# Minibinder variants against a Bacillales Tubby C-terminal domain-containing protein

The starting design was a 66-residue, three-helix minibinder modelled against a Tubby C-terminal domain-containing protein from Bacillales.

Target: MQKYTYSPPKVKASTKLVPVIDGQNRAVCSFKRVYNHFFERLADSLLGFDYVVQLDVLSSDGRLRFRGKKLPRWGRTQYEITDCSSNETYRITYKSWQAVAPEFRITSNSGEYSVKKEPMGWAAFYDQGVEAARWKMKTTEMFKTYLEIDDHCPIQEPAFFVCLFQCLFYIGK

Starting design: GWEKETEDEAKDLMEEAKGYDKEEVRQVIEMLKEILLKMVKENGGPDEESKIRLFLIRVLLAKLEQ

Predicted structure:
Amino acid sequence: MQKYTYSPPKVKASTKLVPVIDGQNRAVCSFKRVYNHFFERLADSLLGFDYVVQLDVLSSDGRLRFRGKKLPRWGRTQYEITDCSSNETYRITYKSWQAVAPEFRITSNSGEYSVKKEPMGWAAFYDQGVEAARWKMKTTEMFKTYLEIDDHCPIQEPAFFVCLFQCLFYIGK
Amino acid sequence: GWEKETEDEAKDLMEEAKGYDKEEVRQVIEMLKEILLKMVKENGGPDEESKIRLFLIRVLLAKLEQ
């Protein structure tokens, strides 16, 4: 079990770089929110409508490792995560319309996964029905966020899970 | 706390705003402020996010007066 923590900005629309810290207090990756235009950033900063959701996750050497995006479309919201090292893409779609306990399907060339979030609980990432990673933001601790990745998870990059969970449950709400 | 973080965000926003017409930026902020105040009134008062946003609006408008 690999454990990570980070503290997102209090201003949700902030574009400041946030370090993700491992169990040895080392910054293993960092992320920031990205906007296409100033007025989109200004509107989100003041109203929080989240029409634009883009997140860049950088490796410890500053290179772009993952990019998450809300896809512009009519109907059900979809997200896409791009692995910038391989160009593999992950498409995230809703499995159900439950507002209280949302479920998502993640598809890529390398596999299919799912995500569920329990009310007031951990969000969990599943590989073939087995929980392989989990995420929780504690609003009572100034949004301090916890990520745990099982040693047998087929994806061991904390940057992937930061991109995923921030897009789905922090920015995209 | 959050006031300091919010003032830092306002400075960052104002740096980006330098690439735009000041009066146009002010008018957009005033429009967004009116929308936020309407939402706050309909909800029976500000929640924590709305308090941060109202504070950010105040700081931005003050910086634009200079």
């Amino acid at each position: 079990m690999q454990k990570y923590t980070y503290s997102p900005p209090k201003v949700k629309a902030s574009t400041k770089l946030v370090p993700v810290i491992d169990g040895q207090n080392r910054a293993v990756c960092s992320f920031k929110r990205v906007y296409n235009h100033f007025f989109e950033r200004l509107a989100d900063s003041l109203l929080g409508f989240d029409y634009v959701v883009q997140l860049d996750v950088l490796s410890s050497d500053g290179r772009l490792r993952f990019r998450g995006k809300k896809l512009p479309r009519w109907g059900r919201t979809q997200y896409e995560i791009t692995d910038c090292s391989s160009n593999e893409t992950y498409r995230i779609t809703y499995k159900s319309w439950q507002a209280v306990a949302p479920e998502f399907r993640i598809t890529s060339n390398s596999g299919e996964y799912s995500v569920k979030k329990e009310p007031m609980g951990w969000a969990a990432f599943y590989d073939q029905g087995v929980e392989a990673a989990r995420w929780k933001m504690k609003t009572t601790e100034m949004f301090k966020t916890y990520l745990e990745i099982d040693d047998h998870c087929p994806i061991q990059e904390p940057a992937f899970f930061v991109c995923l969970f921030q897009c789905l449950f922090y920015i995209g709400k | 706390g959050w006031e300091k973080e919010t003032e830092d965000e306002a400075k960052d926003l104002m740096e980006e705003a330098k690439g735009y017409d000041k009066e146009e930026v002010r008018q957009v902020i005033e429009m967004l402020k009116e929308i936020l105040l309407k939402m706050v009134k309909e909800n029976g008062g500000p929640d924590e996010e709305s308090k941060i946003r109202l504070f950010l609006i105040r700081v931005l408008l003050a910086k634009l007066e200079q």

The binder's helix 1 made polar contacts with the target's Lys10, Ser14 and Arg41. The following loop and helices 2 and 3 covered a hydrophobic stretch of the target, including Phe38, Phe39, Leu42, Leu46 and Leu47. All structures and outcomes here were computed, and no binder was made or tested.

## 1. I52M

I52M left predicted affinity about the same. Like the isoleucine in helix 3, the more flexible methionine only grazed the target's Lys10 and Val11. The binder's Glu5 gained a salt bridge to Lys10, without evident benefit.

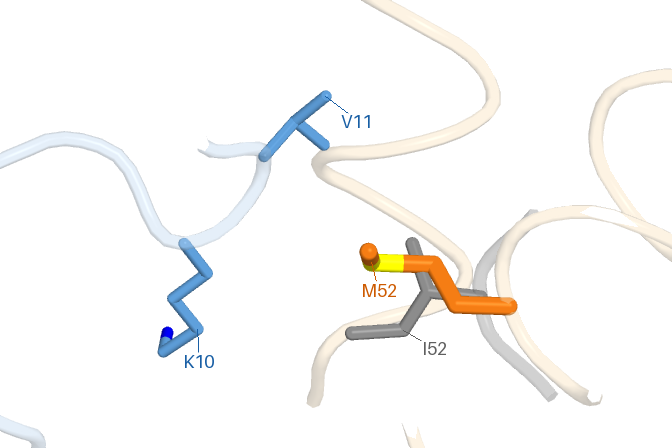
I52M beside the target's Lys10 and Val11, with the old side chain gray, the new one orange and target residues blue. Each close-up shows one of several predicted models, with close polar atoms joined by dashes; the discussion ignores those that don't recur across predictions.

## 2. V28T and I29V

The predicted effect of V28T with I29V was neutral. In helix 2, Thr28 kept valine's contact with the target's Phe39 and also reached Leu42, while the shorter Val29 still met Leu42 and Leu46. The starting design remained the running best.

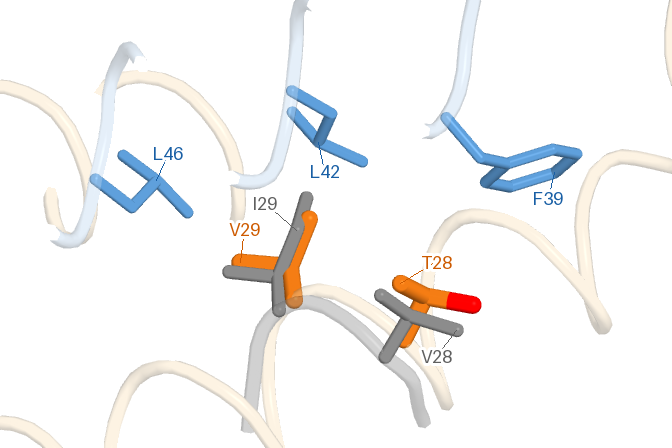
V28T and I29V with the target's Phe39, Leu42 and Leu46.

## 3. I35V and L56T

With I35V and L56T, the modelled interface deteriorated. The binder's positions 35 and 56 still touched the target's Leu47 and Leu46, respectively. Smaller side chains, one of them polar, may have covered those leucines less well. Both changes were dropped.

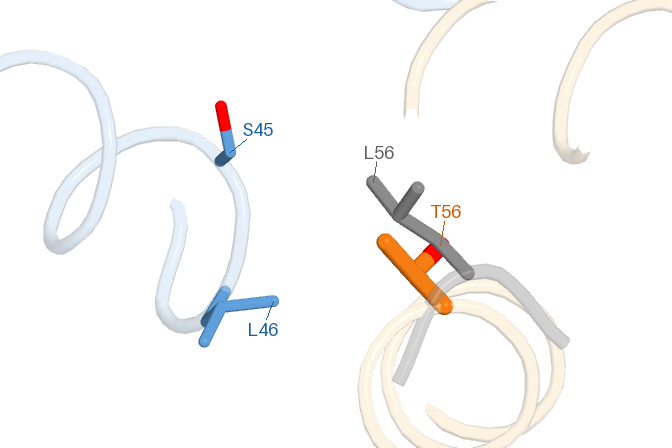
L56T near the target's Ser45 and Leu46.

## 4. E5W and R53M

The variant carrying E5W and R53M was expected to be a far weaker binder, and it could not be placed reliably on the target. The binder's Glu5 had hydrogen-bonded to the target's Lys10 backbone, and Arg53 had lain against Leu46 and Leu47. Either replacement could have been responsible.

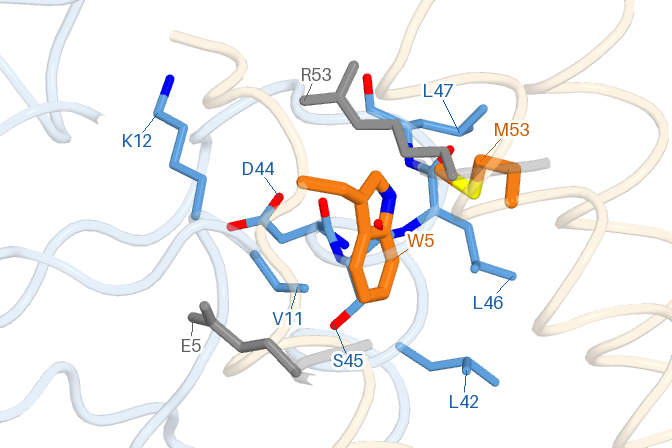
E5W and R53M laid onto the earlier design's pose, near the target's Val11, Lys12, Leu46 and Leu47.

## 5. T6V and D12S

T6V with D12S increased predicted affinity, giving a new running best. In helix 1, Val6 brushed the target's Val11 as threonine had, and Ser12 replaced aspartate's salt bridge to the target's Arg41 with a hydrogen bond. That bridge seemed dispensable, but the contacts did not explain the gain.

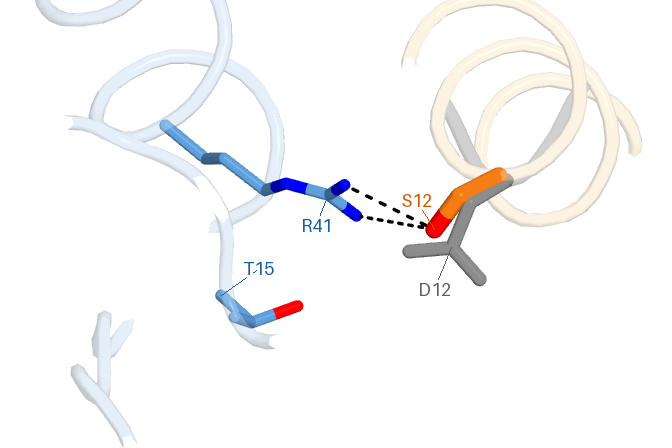
D12S beside the target's Thr15 and Arg41.

## 6. E16N and L56I

E16N with L56I ranked lower than the running best. The binder's Asn16 stayed against the target's Phe38 but offered Arg41 a neutral hydrogen bond in place of a salt bridge. Ile56 kept the target's Leu46 and lost Ser45. Either loss may have mattered.

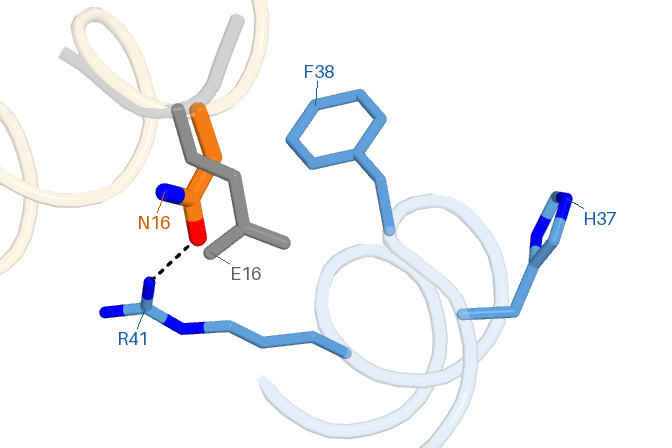
E16N with the target's Phe38 and Arg41.

## 7. Y20F

The modelled interface was essentially unchanged by Y20F. Both rings, in the loop after helix 1, rested against the target's Phe38 and Phe39, suggesting that the hydroxyl added little. Tyrosine was retained.

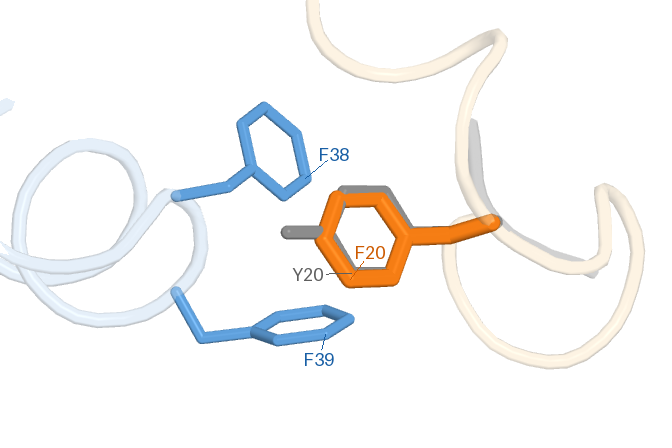
Y20F beside the target's Phe38 and Phe39.

## 8. E9D

E9D had no clear predicted effect and was not kept. The shorter acid in helix 1 lost its contact with the target's Val11 and its hydrogen bond to Ser14. It preserved the salt bridge to Arg41, perhaps the more important interaction.

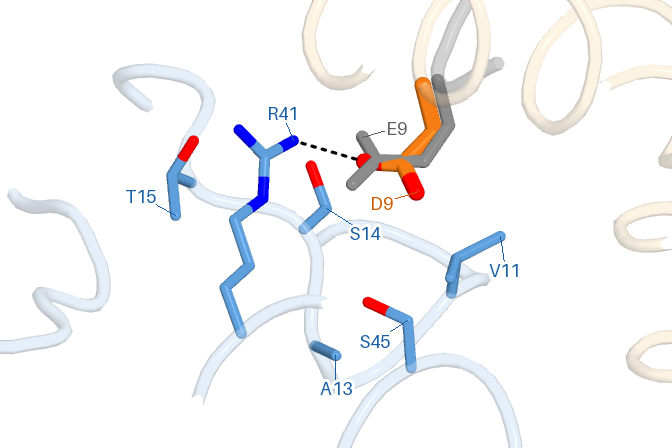
E9D with the target's Val11, Ser14 and Arg41.

## 9. E16L

Predicted affinity decreased with E16L. Leucine touched the target's Phe38 and Arg41 but could not form glutamate's salt bridge, and the binder's Glu9 lost its hydrogen bond to the target's Ser14. Together with variant 6, this suggested that position 16 benefited from a negative charge.

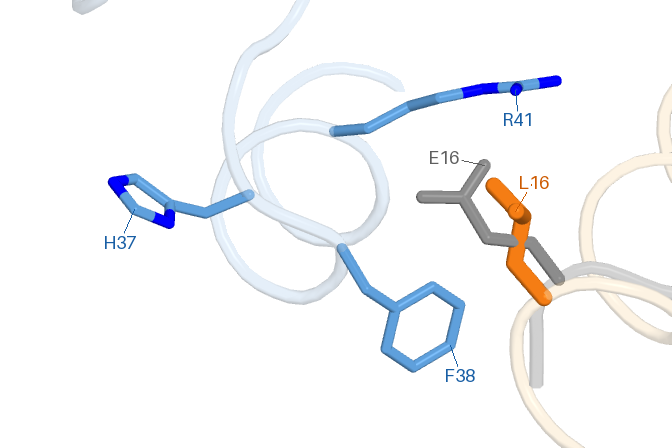
E16L beside the target's Phe38 and Arg41.

## 10. R53I and L56I

The predicted effect of R53I with L56I was strongly negative, and no trustworthy binding mode emerged. In helix 3, Arg53 had met the target's Leu46 and Leu47, and Leu56 had met Ser45 and Leu46. Variant 6 had carried L56I with less damage, which cast suspicion on the loss of arginine without proving it the cause.

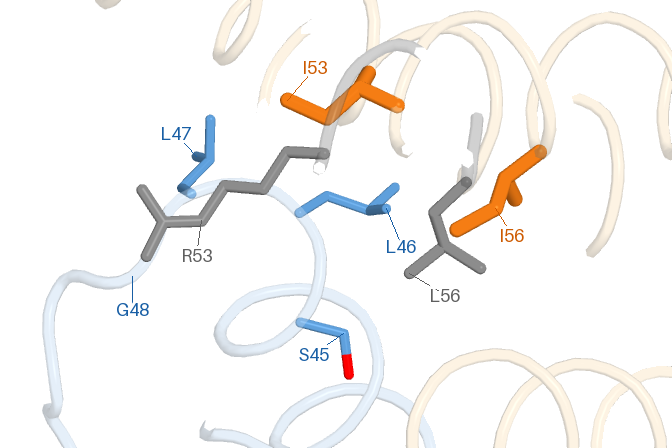
R53I and L56I laid onto the earlier design's pose, near the target's Ser45, Leu46 and Leu47.

## 11. V28I

V28I ranked level with the running best and was not adopted. Isoleucine leaned on the target's Phe39 as valine had, and its extra carbon found no new partner.

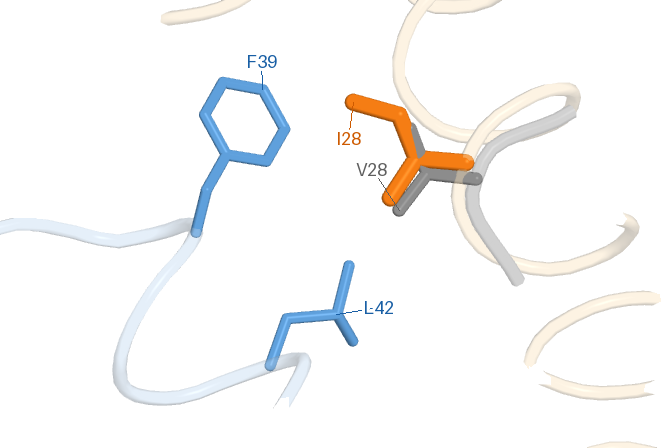
V28I with the target's Phe39 and Leu42.

## 12. E24R and I52M

The modelled interface improved with E24R and I52M, and both were carried forward. In helix 2, Arg24 lost glutamate's contact with the target's Phe39 and had no consistent partner. Met52 settled against the target's Val11, which isoleucine had only grazed. That closer fit may have helped, but I52M alone had been neutral in the starting design, so neither change could take the credit.

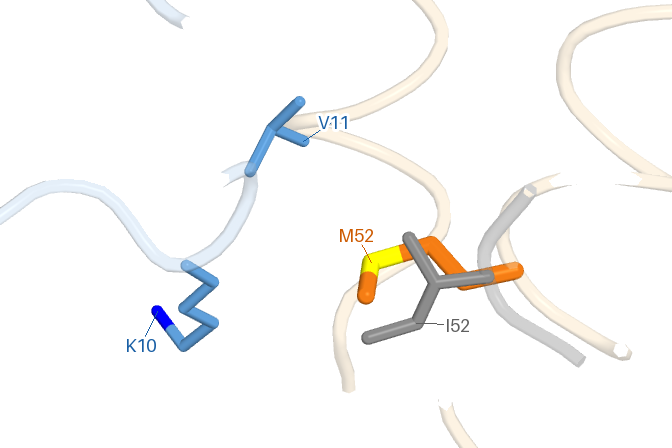
I52M near the target's Lys10 and Val11.

## 13. D8E and V28T

Predicted affinity held steady with D8E and V28T, and neither was kept. The binder's Glu8 just reached the target's Lys16, where aspartate had made no lasting contact. Thr28 again added the target's Leu42 to its Phe39 contact, while the binder's Glu5 lost a salt bridge to Lys10.

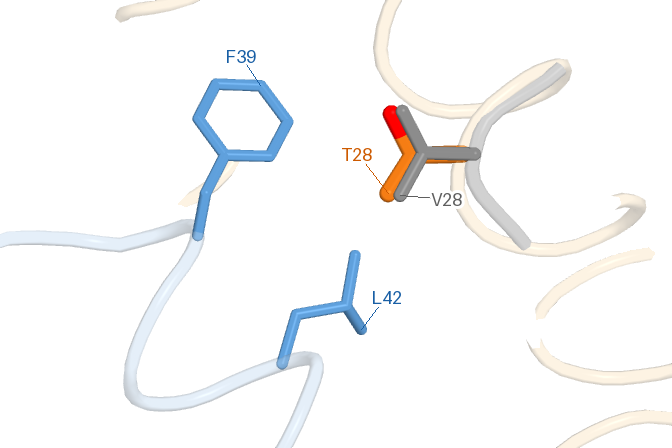
V28T beside the target's Phe39 and Leu42.

## 14. I57R

I57R was expected to be a stronger binder and became the running best. Isoleucine had touched the target's Leu46, whereas arginine's long chain spanned Leu46 and Leu47, despite bringing its positive charge close to the target's Lys12.

The binder's Arg53 left those leucines for the target's Lys12, Phe143 and Tyr170, hydrogen-bonding to the tyrosine. The binder's Trp2, Val6 and Glu49 also engaged the target's Met142, Val11 and Met137, respectively. This broader interface plausibly outweighed any repulsion.

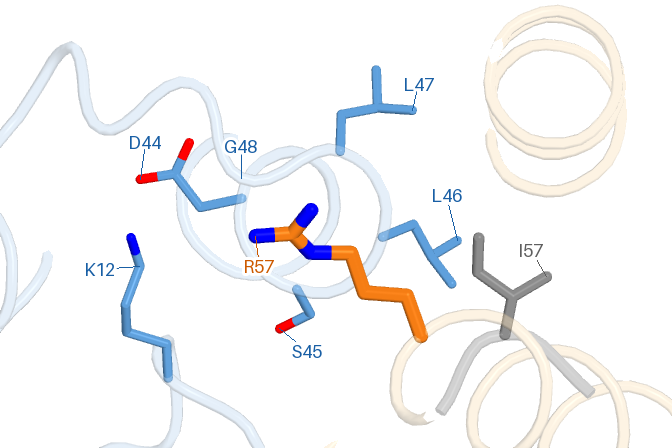
I57R with the old binder laid onto the new pose, near the target's Lys12, Leu46 and Leu47.

## 15. L60Q

L60Q had a negative predicted effect. The leucine in helix 3 had contacted the target's Val11, Ser45 and Leu46, but glutamine kept only Val11. A polar amide probably suited this largely hydrophobic pocket less well.

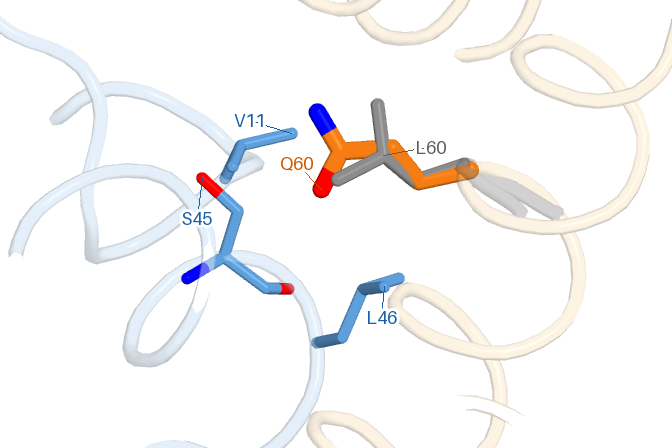
L60Q with the target's Val11, Ser45 and Leu46.

## 16. L32T and R57A

Combining L32T and R57A lowered predicted affinity. The binder's Thr32 kept the target's Ala43, Leu46 and Leu47 but lost Leu42, while Ala57 lost Leu47 and scarcely reached Leu46. The binder moved, giving up its contacts with the target's Val11 through Val6, and with Met137 and Met142. Either shortened side chain may have loosened the fit.

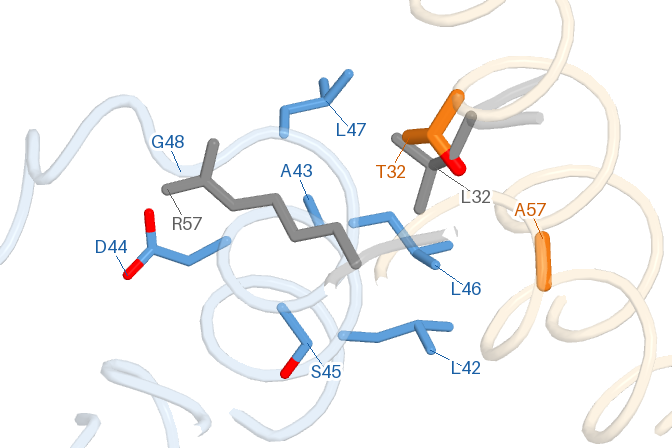
L32T and R57A near the target's Leu42, Ala43, Leu46 and Leu47.

## 17. R53L and R57Y

R53L with R57Y ranked far lower than the running best. The binder's Leu53 lay against the target's Leu46 and Leu47, abandoning arginine's contacts with Lys12 and Phe143 and its hydrogen bond to Tyr170. Tyr57 only skimmed Leu46. The pair appeared to undo much of the arrangement seen in variant 14.

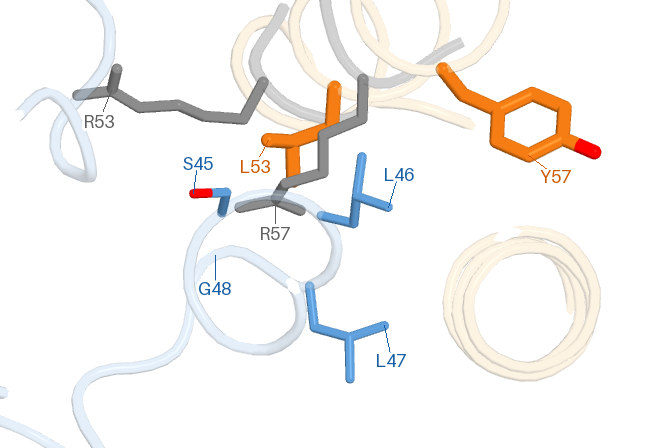
R53L and R57Y with the old binder laid onto the new pose, near the target's Leu46 and Leu47.

## 18. E48L

The modelled interface deteriorated with E48L. The glutamate in helix 3 had lightly touched the target's Thr139, and leucine found no stable partner. The binder repositioned, and its Trp2, Val6 and Leu13 lost the target's Met142, Val11 and Leu42. The local contacts did not explain this movement.

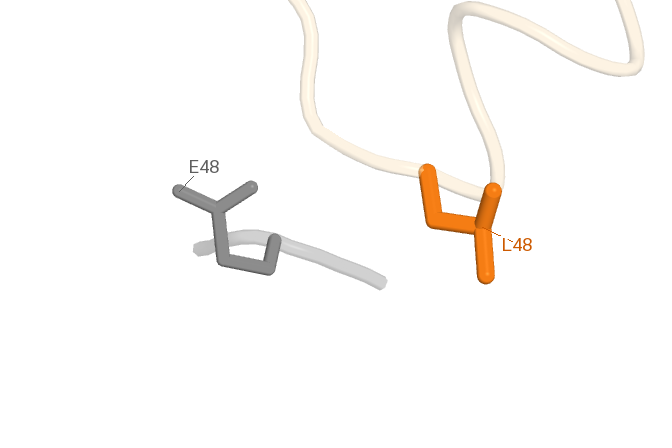
E48L with the old binder laid onto the new pose and no target residue close enough to be drawn.

## The overall best design

Variant 14 was the overall best, carrying T6V, D12S, E24R, I52M and I57R. It ranked far higher than the starting design, and its interface was predicted with confidence.

Final design: GWEKEVEDEAKSLMEEAKGYDKERVRQVIEMLKEILLKMVKENGGPDEESKMRLFLRRVLLAKLEQ

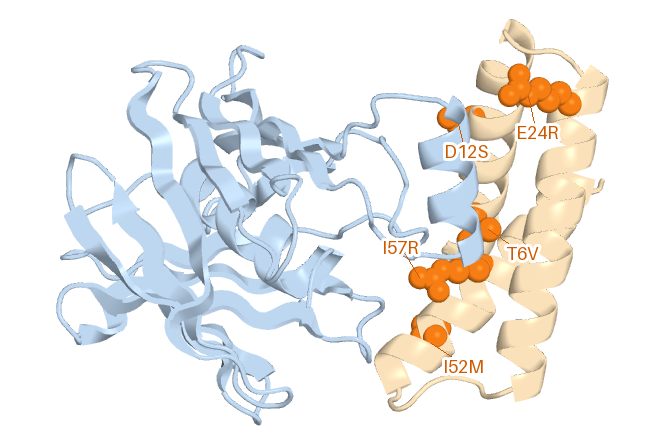
The final complex, with the target pale blue, the binder pale orange and side chains that differ from the start as orange spheres.

## What the target wants from a binder

The predictions favored hydrophobic cover for the target's Phe38 to Leu47 stretch. The binder supplied an aromatic ring at position 20 and aliphatic side chains at 29, 32, 35 and 60. Phenylalanine at 20, threonine or isoleucine at 28, and valine at 29 were tolerated.

Around the target's Arg41, the models favored glutamate at binder position 16 and accepted either acid at 9, while serine sufficed at 12. The binder's Glu5 paired with the target's Lys10 and Lys16.

In helix 3, the favored arrangement had Arg57 across the target's Leu46 and Leu47, Arg53 reaching Tyr170, and Met52 and Leu56 against Phe143. Every variant that replaced Arg53 ranked far lower, although each carried a second change.

The predictions argued against removing the charge at binder position 16, or placing glutamine at 60 or leucine at 48. Less directly, since the evidence came from paired changes, they also disfavored small polar side chains at 32 and 56.